Target, a DUF465 domain-containing protein from Bacteria: MMRPEYDRLLTPGFRASVDQHTDPELLEEELHTLRQSLRSSQSGFDRQVLVTKMQYIHDRLAQLAADAGEEEA
Starting binder, a nanobody (VHH) of 119 residues: QVQLVESGGGLVQAGGSLRLSCAASGYTSGLNFMGWYRQAPGKERELVAGIFSHFGTIYYADSVKGRFTISRDNAKNTVYLQMNSLKPEDTAVYYCAAKNFRRGGYTYWGQGTQVTVSS

Computed backbone of the complex, before any changes:
């Protein structure tokens, strides 16, 4: 949450949509789509936005994997 | 429902290498993530590396990037952690874990394997 580019380059709506995901499969699908967009872009700014979105999603995936999760069976 | 069996831990000199293995068995169809965590005495468990199953997205902790490599053998339901350039700071019990995010992130844990890196 200490990355100034997240505030500068990502809309609150995009950030909220990622923050609310608890299903890593959907986040992986979004990453896959972003990678395809990155391969076919375009301007340096557009590429910077795409990379920043991907990093935001990677951070969310890391958080999901790191969360304590359930202890009982 | 899911059993995880780790192997490959041991004692090694700084700069050395070890390869950890974790085989999953039982009802594995709902697992969306497998990874390695470690816990040193008096410290909290930390995620070291992991693989998400849908597109194979990989995570590494910053402290191990460039030195550790995670891989998966889908046919054997097994993940591996190749640990190179080991440092005394890597000394910990290493736990394999698997998560089912469709069950609230329920985590299955292995028994742990000790890795000790001497200077």
């Amino acid at each position: 949450m200490m990355r100034p580019e997240y505030d500068r380059l990502l809309t609150p709506g995009f950030r909220a949509s990622v923050d609310q995901h608890t299903d890593p499969e959907l986040l992986e699908e979004e990453l896959h789509t972003l990678r395809q967009s990155l391969r076919s872009s375009q301007s340096g700014f557009d590429r910077q936005v795409l990379v920043t979105k991907m990093q935001y999603i990677h951070d969310r995936l890391a958080q999901l994997a790191a969360d304590a999760g359930e202890e009982e069976a | 429902q899911v059993q995880l069996v780790e192997s490959g831990g041991g004692l090694v000199q700084a700069g050395g290498s070890l390869r950890l293995s974790c085989a999953a068995s039982g009802y594995t169809s709902g697992l969306n993530f497998m990874g390695w965590y470690r816990q040193a005495p008096g410290k909290e468990r930390e995620l070291v590396a992991g693989i998400f199953s849908h597109f194979g997205t990989i995570y590494y902790a910053d402290s191990v990037k460039g030195r550790f490599t995670i891989s998966r053998d889908n046919a054997k339901n097994t993940v591996y952690l190749q640990m190179n350039s080991l440092k005394p700071e890597d000394t910990a019990v290493y736990y394999c874990a698997a998560k089912n995010f469709r069950r609230g992130g329920y985590t299955y844990w292995g028994q742990g394997t000790q890795v000790t890196v001497s200077s």

Residues are numbered sequentially along each chain shown, not by an antibody scheme. The structures and outcomes on this page are all a model's computed opinion of the interface; none of them is a laboratory result.

The site on the target is mostly helical, with loop residues at its edges. It has two characters. One is greasy and fairly flat: target Pro24, Leu61, Leu64, Ala65 and Ala66. The other is acidic: target Glu25, Glu28 and Glu29 on one side, Glu70, Glu71 and Glu72 on another. In the starting binder, Phe33, Leu47, Phe52 and Phe101 cover the greasy part. CDR2 residues 54 to 57 run along target Glu28 and form several hydrogen bonds with it, while Arg102 in CDR3 pairs with target Glu25. "The parent" below always means the best design so far.

## Mutant 1: F52Y, K99R, R103Q

In the parent, Phe52 (CDR2) lies against target Pro24, Glu28 and Leu61. Lys99 (CDR3) touches Ala65, and its side chain hydrogen-bonds to the backbone of Asp67. Arg103 has no lasting contact. In silico, F52Y, K99R and R103Q together should lower affinity for the target, so the parent stays. Tyr52 keeps its neighbours and adds a hydrogen bond to the backbone of Leu61, and Arg102 gains a salt bridge with Asp23. Arg99, however, now meets only Ala68. Losing Lys99's two contacts may be the cost, though the three mutations are not separated.

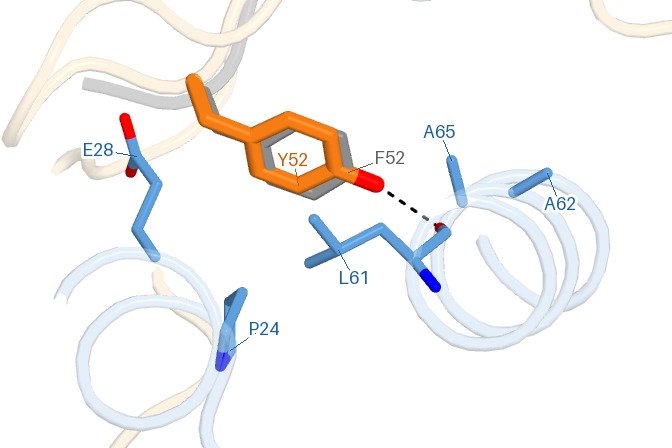
Close-up of F52Y near target Pro24, Glu28, Leu61, Ala62 and Ala65, with the old side chain gray, the new one orange and target residues blue. The close-ups each come from a single predicted structure, whose polar contacts are dashed; only those that persist from model to model count as bonds in the text.

## Mutant 2: F52Y, Y59E, Y106F

F52Y returns with two new partners. Tyr59 (CDR2) rests on target Ala62. Tyr106 (CDR3) lies along Glu70 and Glu72, and its side chain hydrogen-bonds to the backbone of Glu72. Once F52Y, Y59E and Y106F are in the sequence, affinity is predicted to be much lower, and the parent is kept. The model finds no placement it trusts, so there are no new contacts to read. A likely contributor is Glu59, which brings a negative charge to a target already rich in glutamate.

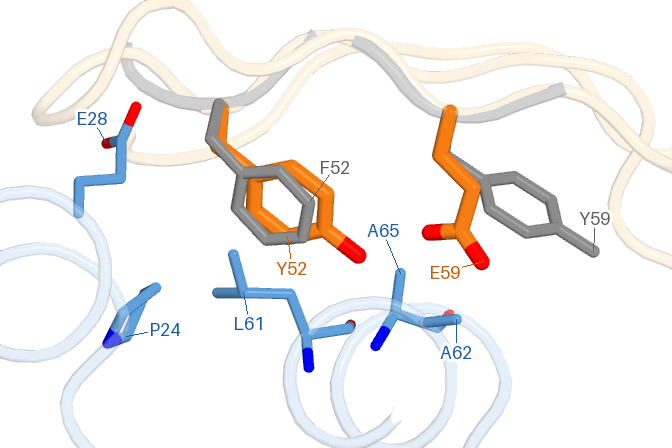
F52Y and Y59E, laid onto the parent's pose, near target Pro24, Glu28, Leu61, Ala62 and Ala65.

## Mutant 3: F33S, F55A, R102H

Phe33 (CDR1) covers target Ala65. Phe55 (CDR2) lies against Glu28, Glu29 and His32, and its backbone hydrogen-bonds to Glu28. Arg102 (CDR3) forms a salt bridge with Glu25. The computed verdict on F33S, F55A and R102H is strongly reduced binding; the parent is unchanged. The binding pose is no longer predicted with any certainty. Two aromatic rings disappear at once, which probably strips away much of the greasy contact, but the mutant cannot say which loss matters most.

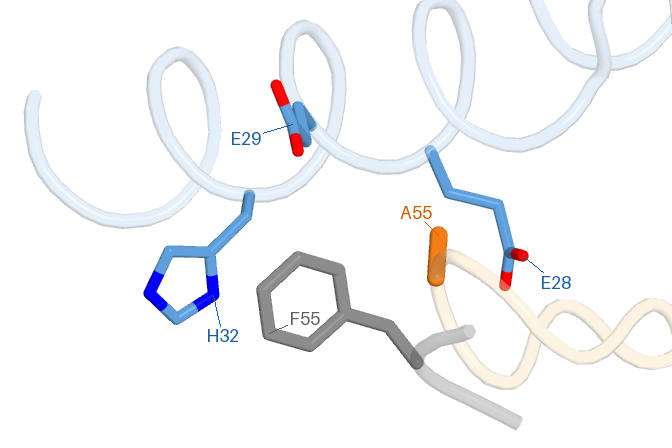
F55A, laid onto the parent's pose, near target Glu28, Glu29 and His32.

## Mutant 4: F55V, F101Y, G104I

Phe55 is changed again, this time to valine. Phe101 (CDR3) sits against target Pro24 and Leu64, and Gly104 only grazes Glu70. One would expect the F55V, F101Y, G104I variant, compared with the parent, to bind the target far more weakly, and it is set aside. No dependable pose remains to compare. Ile104 puts a bulky side chain where glycine had none, which may disturb the loop, but the other two mutations could be equally to blame.

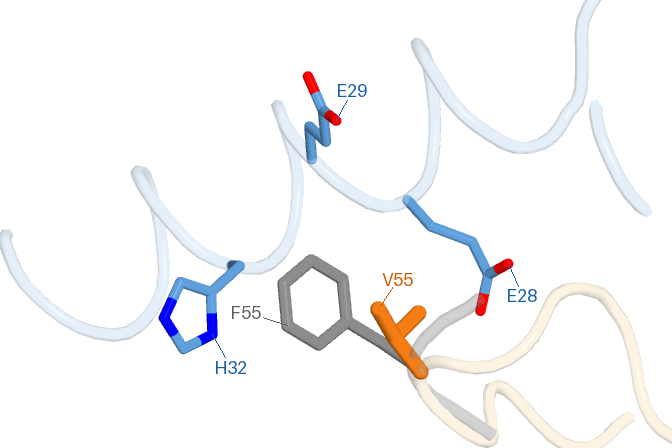
F55V, laid onto the parent's pose, near target Glu28, Glu29 and His32.

## Mutant 5: K99Y, F101R, G105Y

All three mutations fall in CDR3. Lys99 and Phe101 have the contacts described above, and Gly105 lightly touches target Gly69 and Glu70. In silico, K99Y, F101R and G105Y together should lower affinity for the target by a wide margin, so the parent stands. The model cannot settle the complex. Arg101 is a plausible culprit, since it places a charge where a phenylalanine had met Pro24 and Leu64.

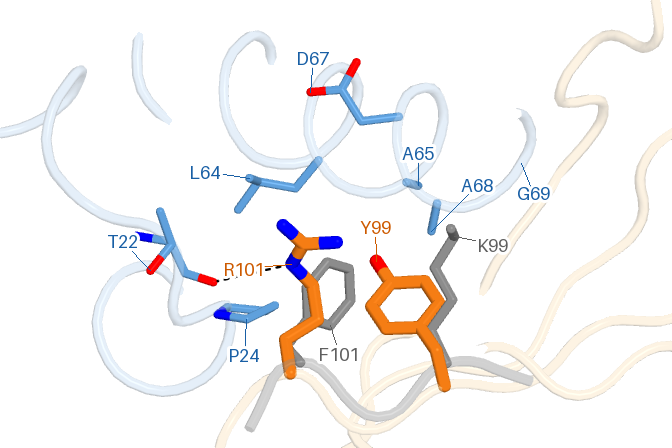
K99Y and F101R near target Thr22, Pro24, Leu64, Ala65, Asp67, Ala68 and Gly69.

## Mutant 6: G56R, T57S, Y106I

Gly56 (CDR2) hydrogen-bonds to target Glu28 through its backbone. Thr57 does the same, and its side chain adds a second hydrogen bond to Glu28. Tyr106 still spans Glu70 and Glu72. Once G56R, T57S and Y106I are in the sequence, affinity is predicted to be much lower, and nothing is carried forward. The pose is lost. Arginine is far larger than glycine, so it may not fit where the CDR2 backbone runs close to the target.

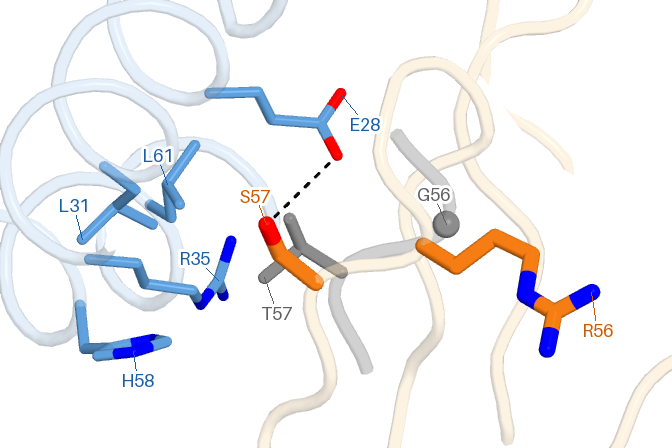
T57S and G56R near target Glu28, Leu31, Arg35, His58 and Leu61.

## Mutant 7: N32K, H54N, Y106N

Asn32 (CDR1) just reaches target Pro24 and Glu25. His54 (CDR2) touches Glu25, Glu28 and Glu29, with hydrogen bonds to Glu28 from its backbone and to Glu29 from its side chain. Tyr106 is as before. The computed verdict on N32K, H54N and Y106N is essentially unchanged binding, and the parent is retained. Lys32 forms a salt bridge with Asp23 and lies against Pro24 and Glu25. Asn54 keeps its contacts with Glu25 and Glu28 but not Glu29, Asn106 touches nothing steadily, and Arg102 loses its salt bridge with Glu25. The new charge pair at Lys32 may offset these losses.

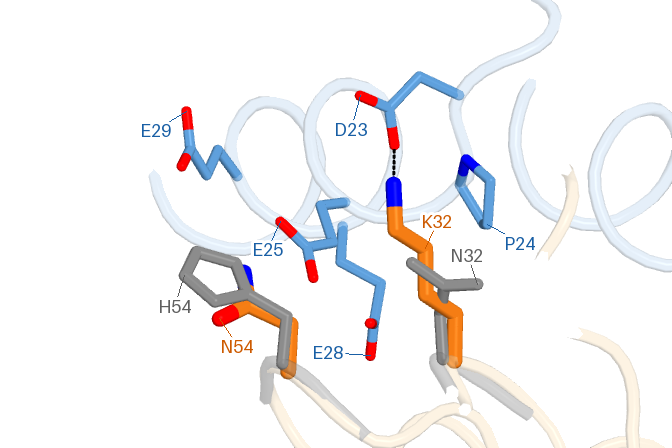
H54N and N32K near target Asp23, Pro24, Glu25, Glu28 and Glu29.

## Mutant 8: F33I, H54N, R103H

H54N reappears, now with F33I, which replaces the ring over target Ala65, and R103H, at a position without lasting contact. One would expect the F33I, H54N, R103H variant, compared with the parent, to bind the target far more weakly, so the parent remains. No reliable pose survives. As H54N was part of a mutant that held level, F33I draws more suspicion: isoleucine is greasy but lacks the flat aromatic ring.

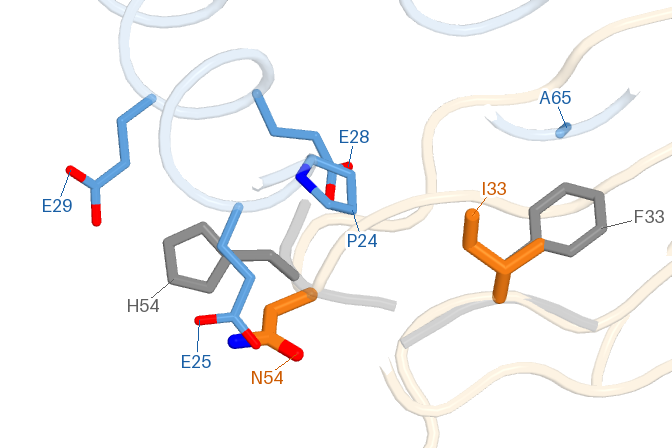
H54N and F33I, laid onto the parent's pose, near target Pro24, Glu25, Glu28, Glu29 and Ala65.

## Mutant 9: F55P, G56F

Both mutations fall where the CDR2 backbone hydrogen-bonds to target Glu28, and Phe55 also touches Glu29 and His32. In silico, F55P and G56F together should lower affinity for the target severely, and the parent is kept. The predicted complex is too uncertain to interpret. Proline is rigid and has less backbone hydrogen-bonding capacity than other residues, so it may break this stretch, though Phe56 also adds bulk beside it.

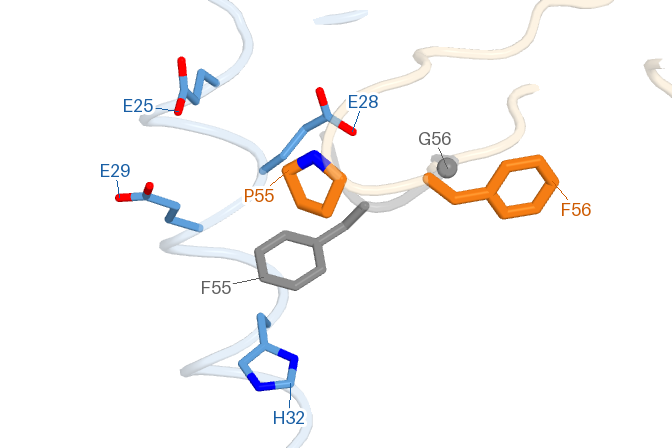
F55P and G56F near target Glu25, Glu28, Glu29 and His32.

## Mutant 10: F52P, S53G

Phe52 covers target Pro24, Glu28 and Leu61, while its neighbour Ser53 only brushes Glu28. Once F52P and S53G are in the sequence, affinity is predicted to be much lower, and the parent holds. Again there is no trustworthy pose. Proline cannot replace the aromatic surface of Phe52, which is the likelier problem, given how little Ser53 touches.

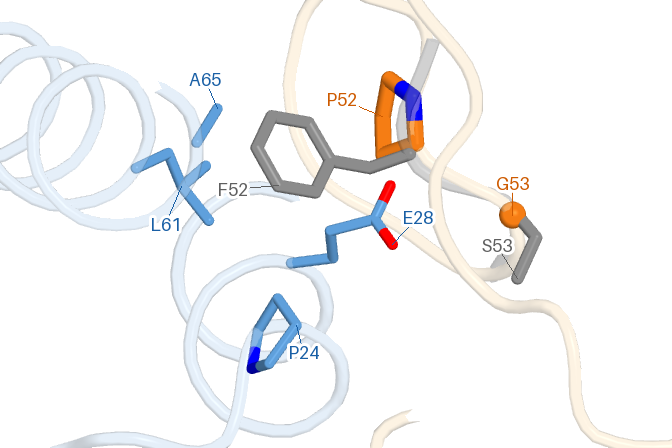
F52P and S53G, laid onto the parent's pose, near target Pro24, Glu28, Leu61 and Ala65.

## Mutant 11: S53A, F55R

Ser53 and Phe55 have the contacts already described: a light touch on target Glu28 for the first, and Glu28, Glu29 and His32 for the second. The computed verdict on S53A and F55R is improved binding, and both mutations are carried into a new parent. Arg55 keeps everything Phe55 had, including the backbone hydrogen bond, and adds a salt bridge with Glu29. Arg102 gains one with Asp23, while Ala53 behaves like the serine. The likely reason is the positive charge of Arg55 next to an acidic patch.

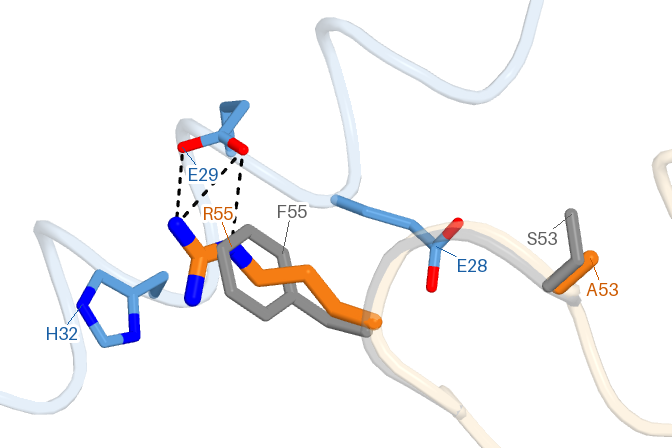
F55R and S53A near target Glu28, Glu29 and His32.

## Mutant 12: R55N, F101M, Y106N

This mutant removes the new Arg55 and also changes Phe101, on target Pro24 and Leu64, and Tyr106, which now leans on Glu71. One would expect the R55N, F101M, Y106N variant, compared with the parent, to bind the target far more weakly, so the parent keeps Arg55. Asn55 still hydrogen-bonds to Glu28 but loses Glu29 and His32. Met101 keeps its neighbours and adds Ala65, Asn106 has no steady contact, and Arg102 drops Asp23. Loss of the charge at 55 probably contributes, but the contacts do not fully explain so large a fall.

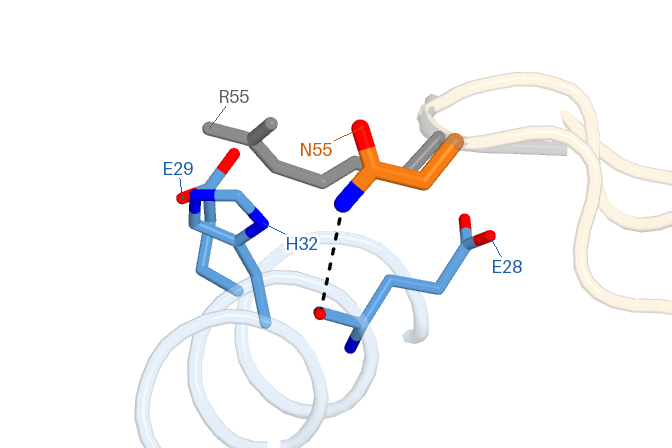
R55N near target Glu28, Glu29 and His32.

## Mutant 13: R55K, I58S, Y106R

Arg55 pairs with target Glu29, Ile58 (CDR2) slightly touches His58, and Tyr106 rests on Glu71. In silico, R55K, I58S and Y106R together should raise affinity for the target, and all three enter the parent. Lys55 keeps the salt bridge and the backbone hydrogen bond to Glu28 but leaves His32. Ser58 has no steady contact, and Arg106 skims Glu71, Glu72 and Ala73. Elsewhere, Tyr37 gains a hydrogen bond to the backbone of Gly69, while Lys99 leaves Ala65. Extra positive charge near the acidic edge may help, though no single mutation is isolated.

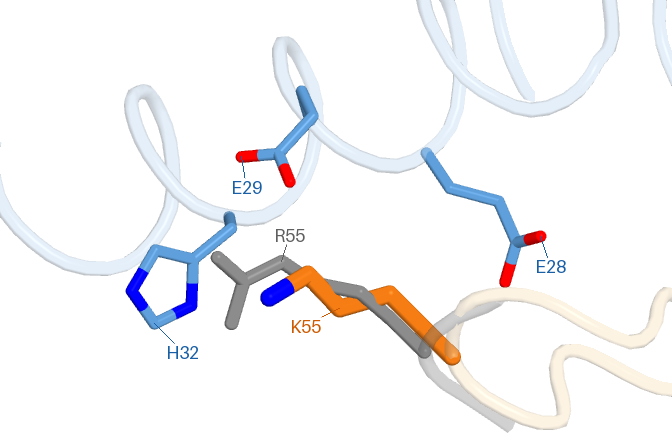
R55K near target Glu28, Glu29 and His32.

## Mutant 14: T57R, Y59P, R102S

Thr57 holds target Glu28 through backbone and side chain. Tyr59 touches His58, Leu61 and Ala62 and hydrogen-bonds to His58. Arg102 pairs with Glu25. Once T57R, Y59P and R102S are in the sequence, affinity is predicted to be much lower, and the parent is unchanged. Arg57 does form a salt bridge with Glu28 and reaches His58 and Leu61, but it also sits close to the target's Arg35. Pro59 keeps only Ala62, and Ser102 swaps its salt bridge for a hydrogen bond to Asp23. Repulsion between Arg57 and Arg35 may add to these losses.

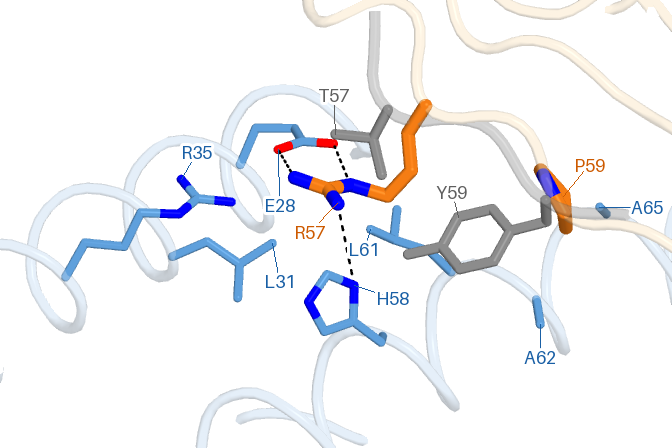
T57R and Y59P near target Glu28, Leu31, Arg35, His58, Leu61, Ala62 and Ala65.

## Mutant 15: L31I, K55R, S58T

Leu31 (CDR1) and Ser58 make no steady contact. Lys55 pairs with target Glu29 and hydrogen-bonds to Glu28 through its backbone. The computed verdict on L31I, K55R and S58T is improved binding, and the three mutations join the parent. Arg55 keeps Lys55's contacts and regains His32, now with a hydrogen bond. Ile31 and Thr58 still touch nothing steadily. Tyr37 and Tyr59 each lose a hydrogen bond, so the gain is not uniform. Arginine's greater hydrogen-bonding capacity is a reasonable explanation.

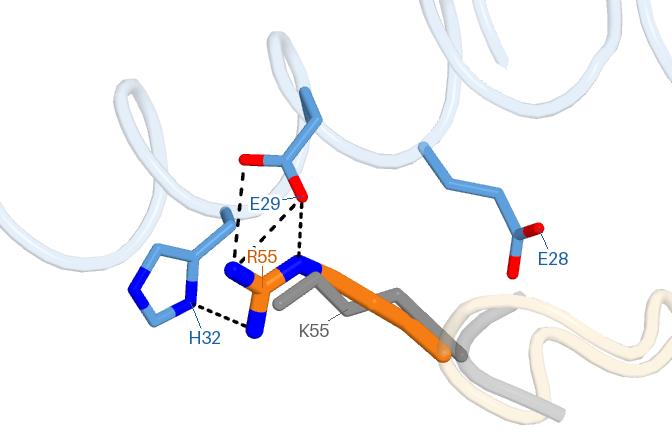
K55R near target Glu28, Glu29 and His32.

## Mutant 16: R55T, K99V

Arg55 has the contacts just described. Lys99 now lies against target Ala68 and forms a salt bridge with Glu71. One would expect the R55T, K99V variant, compared with the parent, to bind the target more weakly, and the parent stays. Thr55 hydrogen-bonds to Glu28 but loses Glu29 and His32, and Val99 keeps only Ala68. The backbone hydrogen bonds of Gly56 and Thr57 to Glu28 also vanish. Both mutations remove a positive charge facing a glutamate, which probably explains the drop.

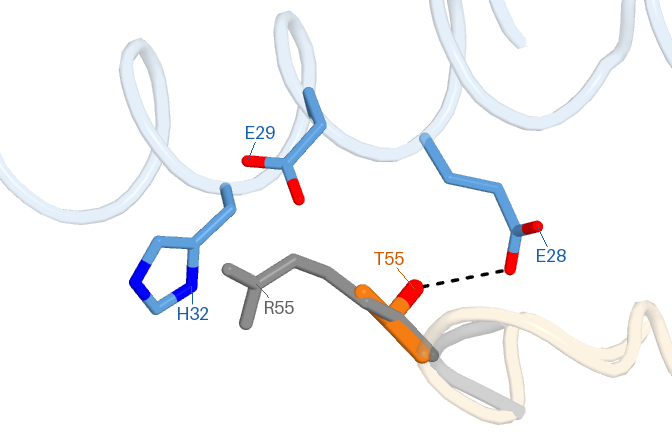
R55T near target Glu28, Glu29 and His32.

## The best design

The best design is mutant 15, predicted to bind far better than the starting binder. It differs from the start by L31I, S53A, F55R, I58T and Y106R.

Final binder: QVQLVESGGGLVQAGGSLRLSCAASGYTSGINFMGWYRQAPGKERELVAGIFAHRGTTYYADSVKGRFTISRDNAKNTVYLQMNSLKPEDTAVYYCAAKNFRRGGRTYWGQGTQVTVSS

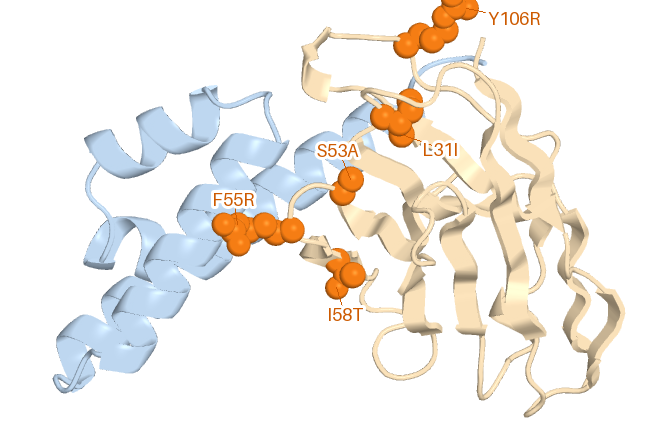
The whole final complex, target pale blue and binder pale orange, with the side chains that differ from the start as orange spheres.

## What this target wants from a binder

The predictions favor aromatic side chains over the greasy surface and positive charges around it. Phe33, Phe52, Phe101 and Tyr59 carry the first task, and every mutant that changes one of them is predicted to bind more weakly. That evidence is shared with other mutations, and Tyr52 and Met101 do keep the old contacts.

Position 55 is the clearest lesson. Arginine or lysine reaches target Glu29, with arginine favored because it also meets His32; alanine, valine, proline, asparagine and threonine all appear only in weaker mutants. Lys99 and Arg102 also face acidic residues, and no replacement tried at either helps.

Gly56 and Thr57 are best left alone, since their backbones hold target Glu28. Position 106 is more forgiving: arginine appears in an improved mutant and asparagine in one that holds level. Positions 31, 53 and 58 touch little, so their part in the gains is unclear.

The things to avoid are proline in CDR2, large side chains at Gly56, a negative charge at position 59 and a charge in place of Phe101.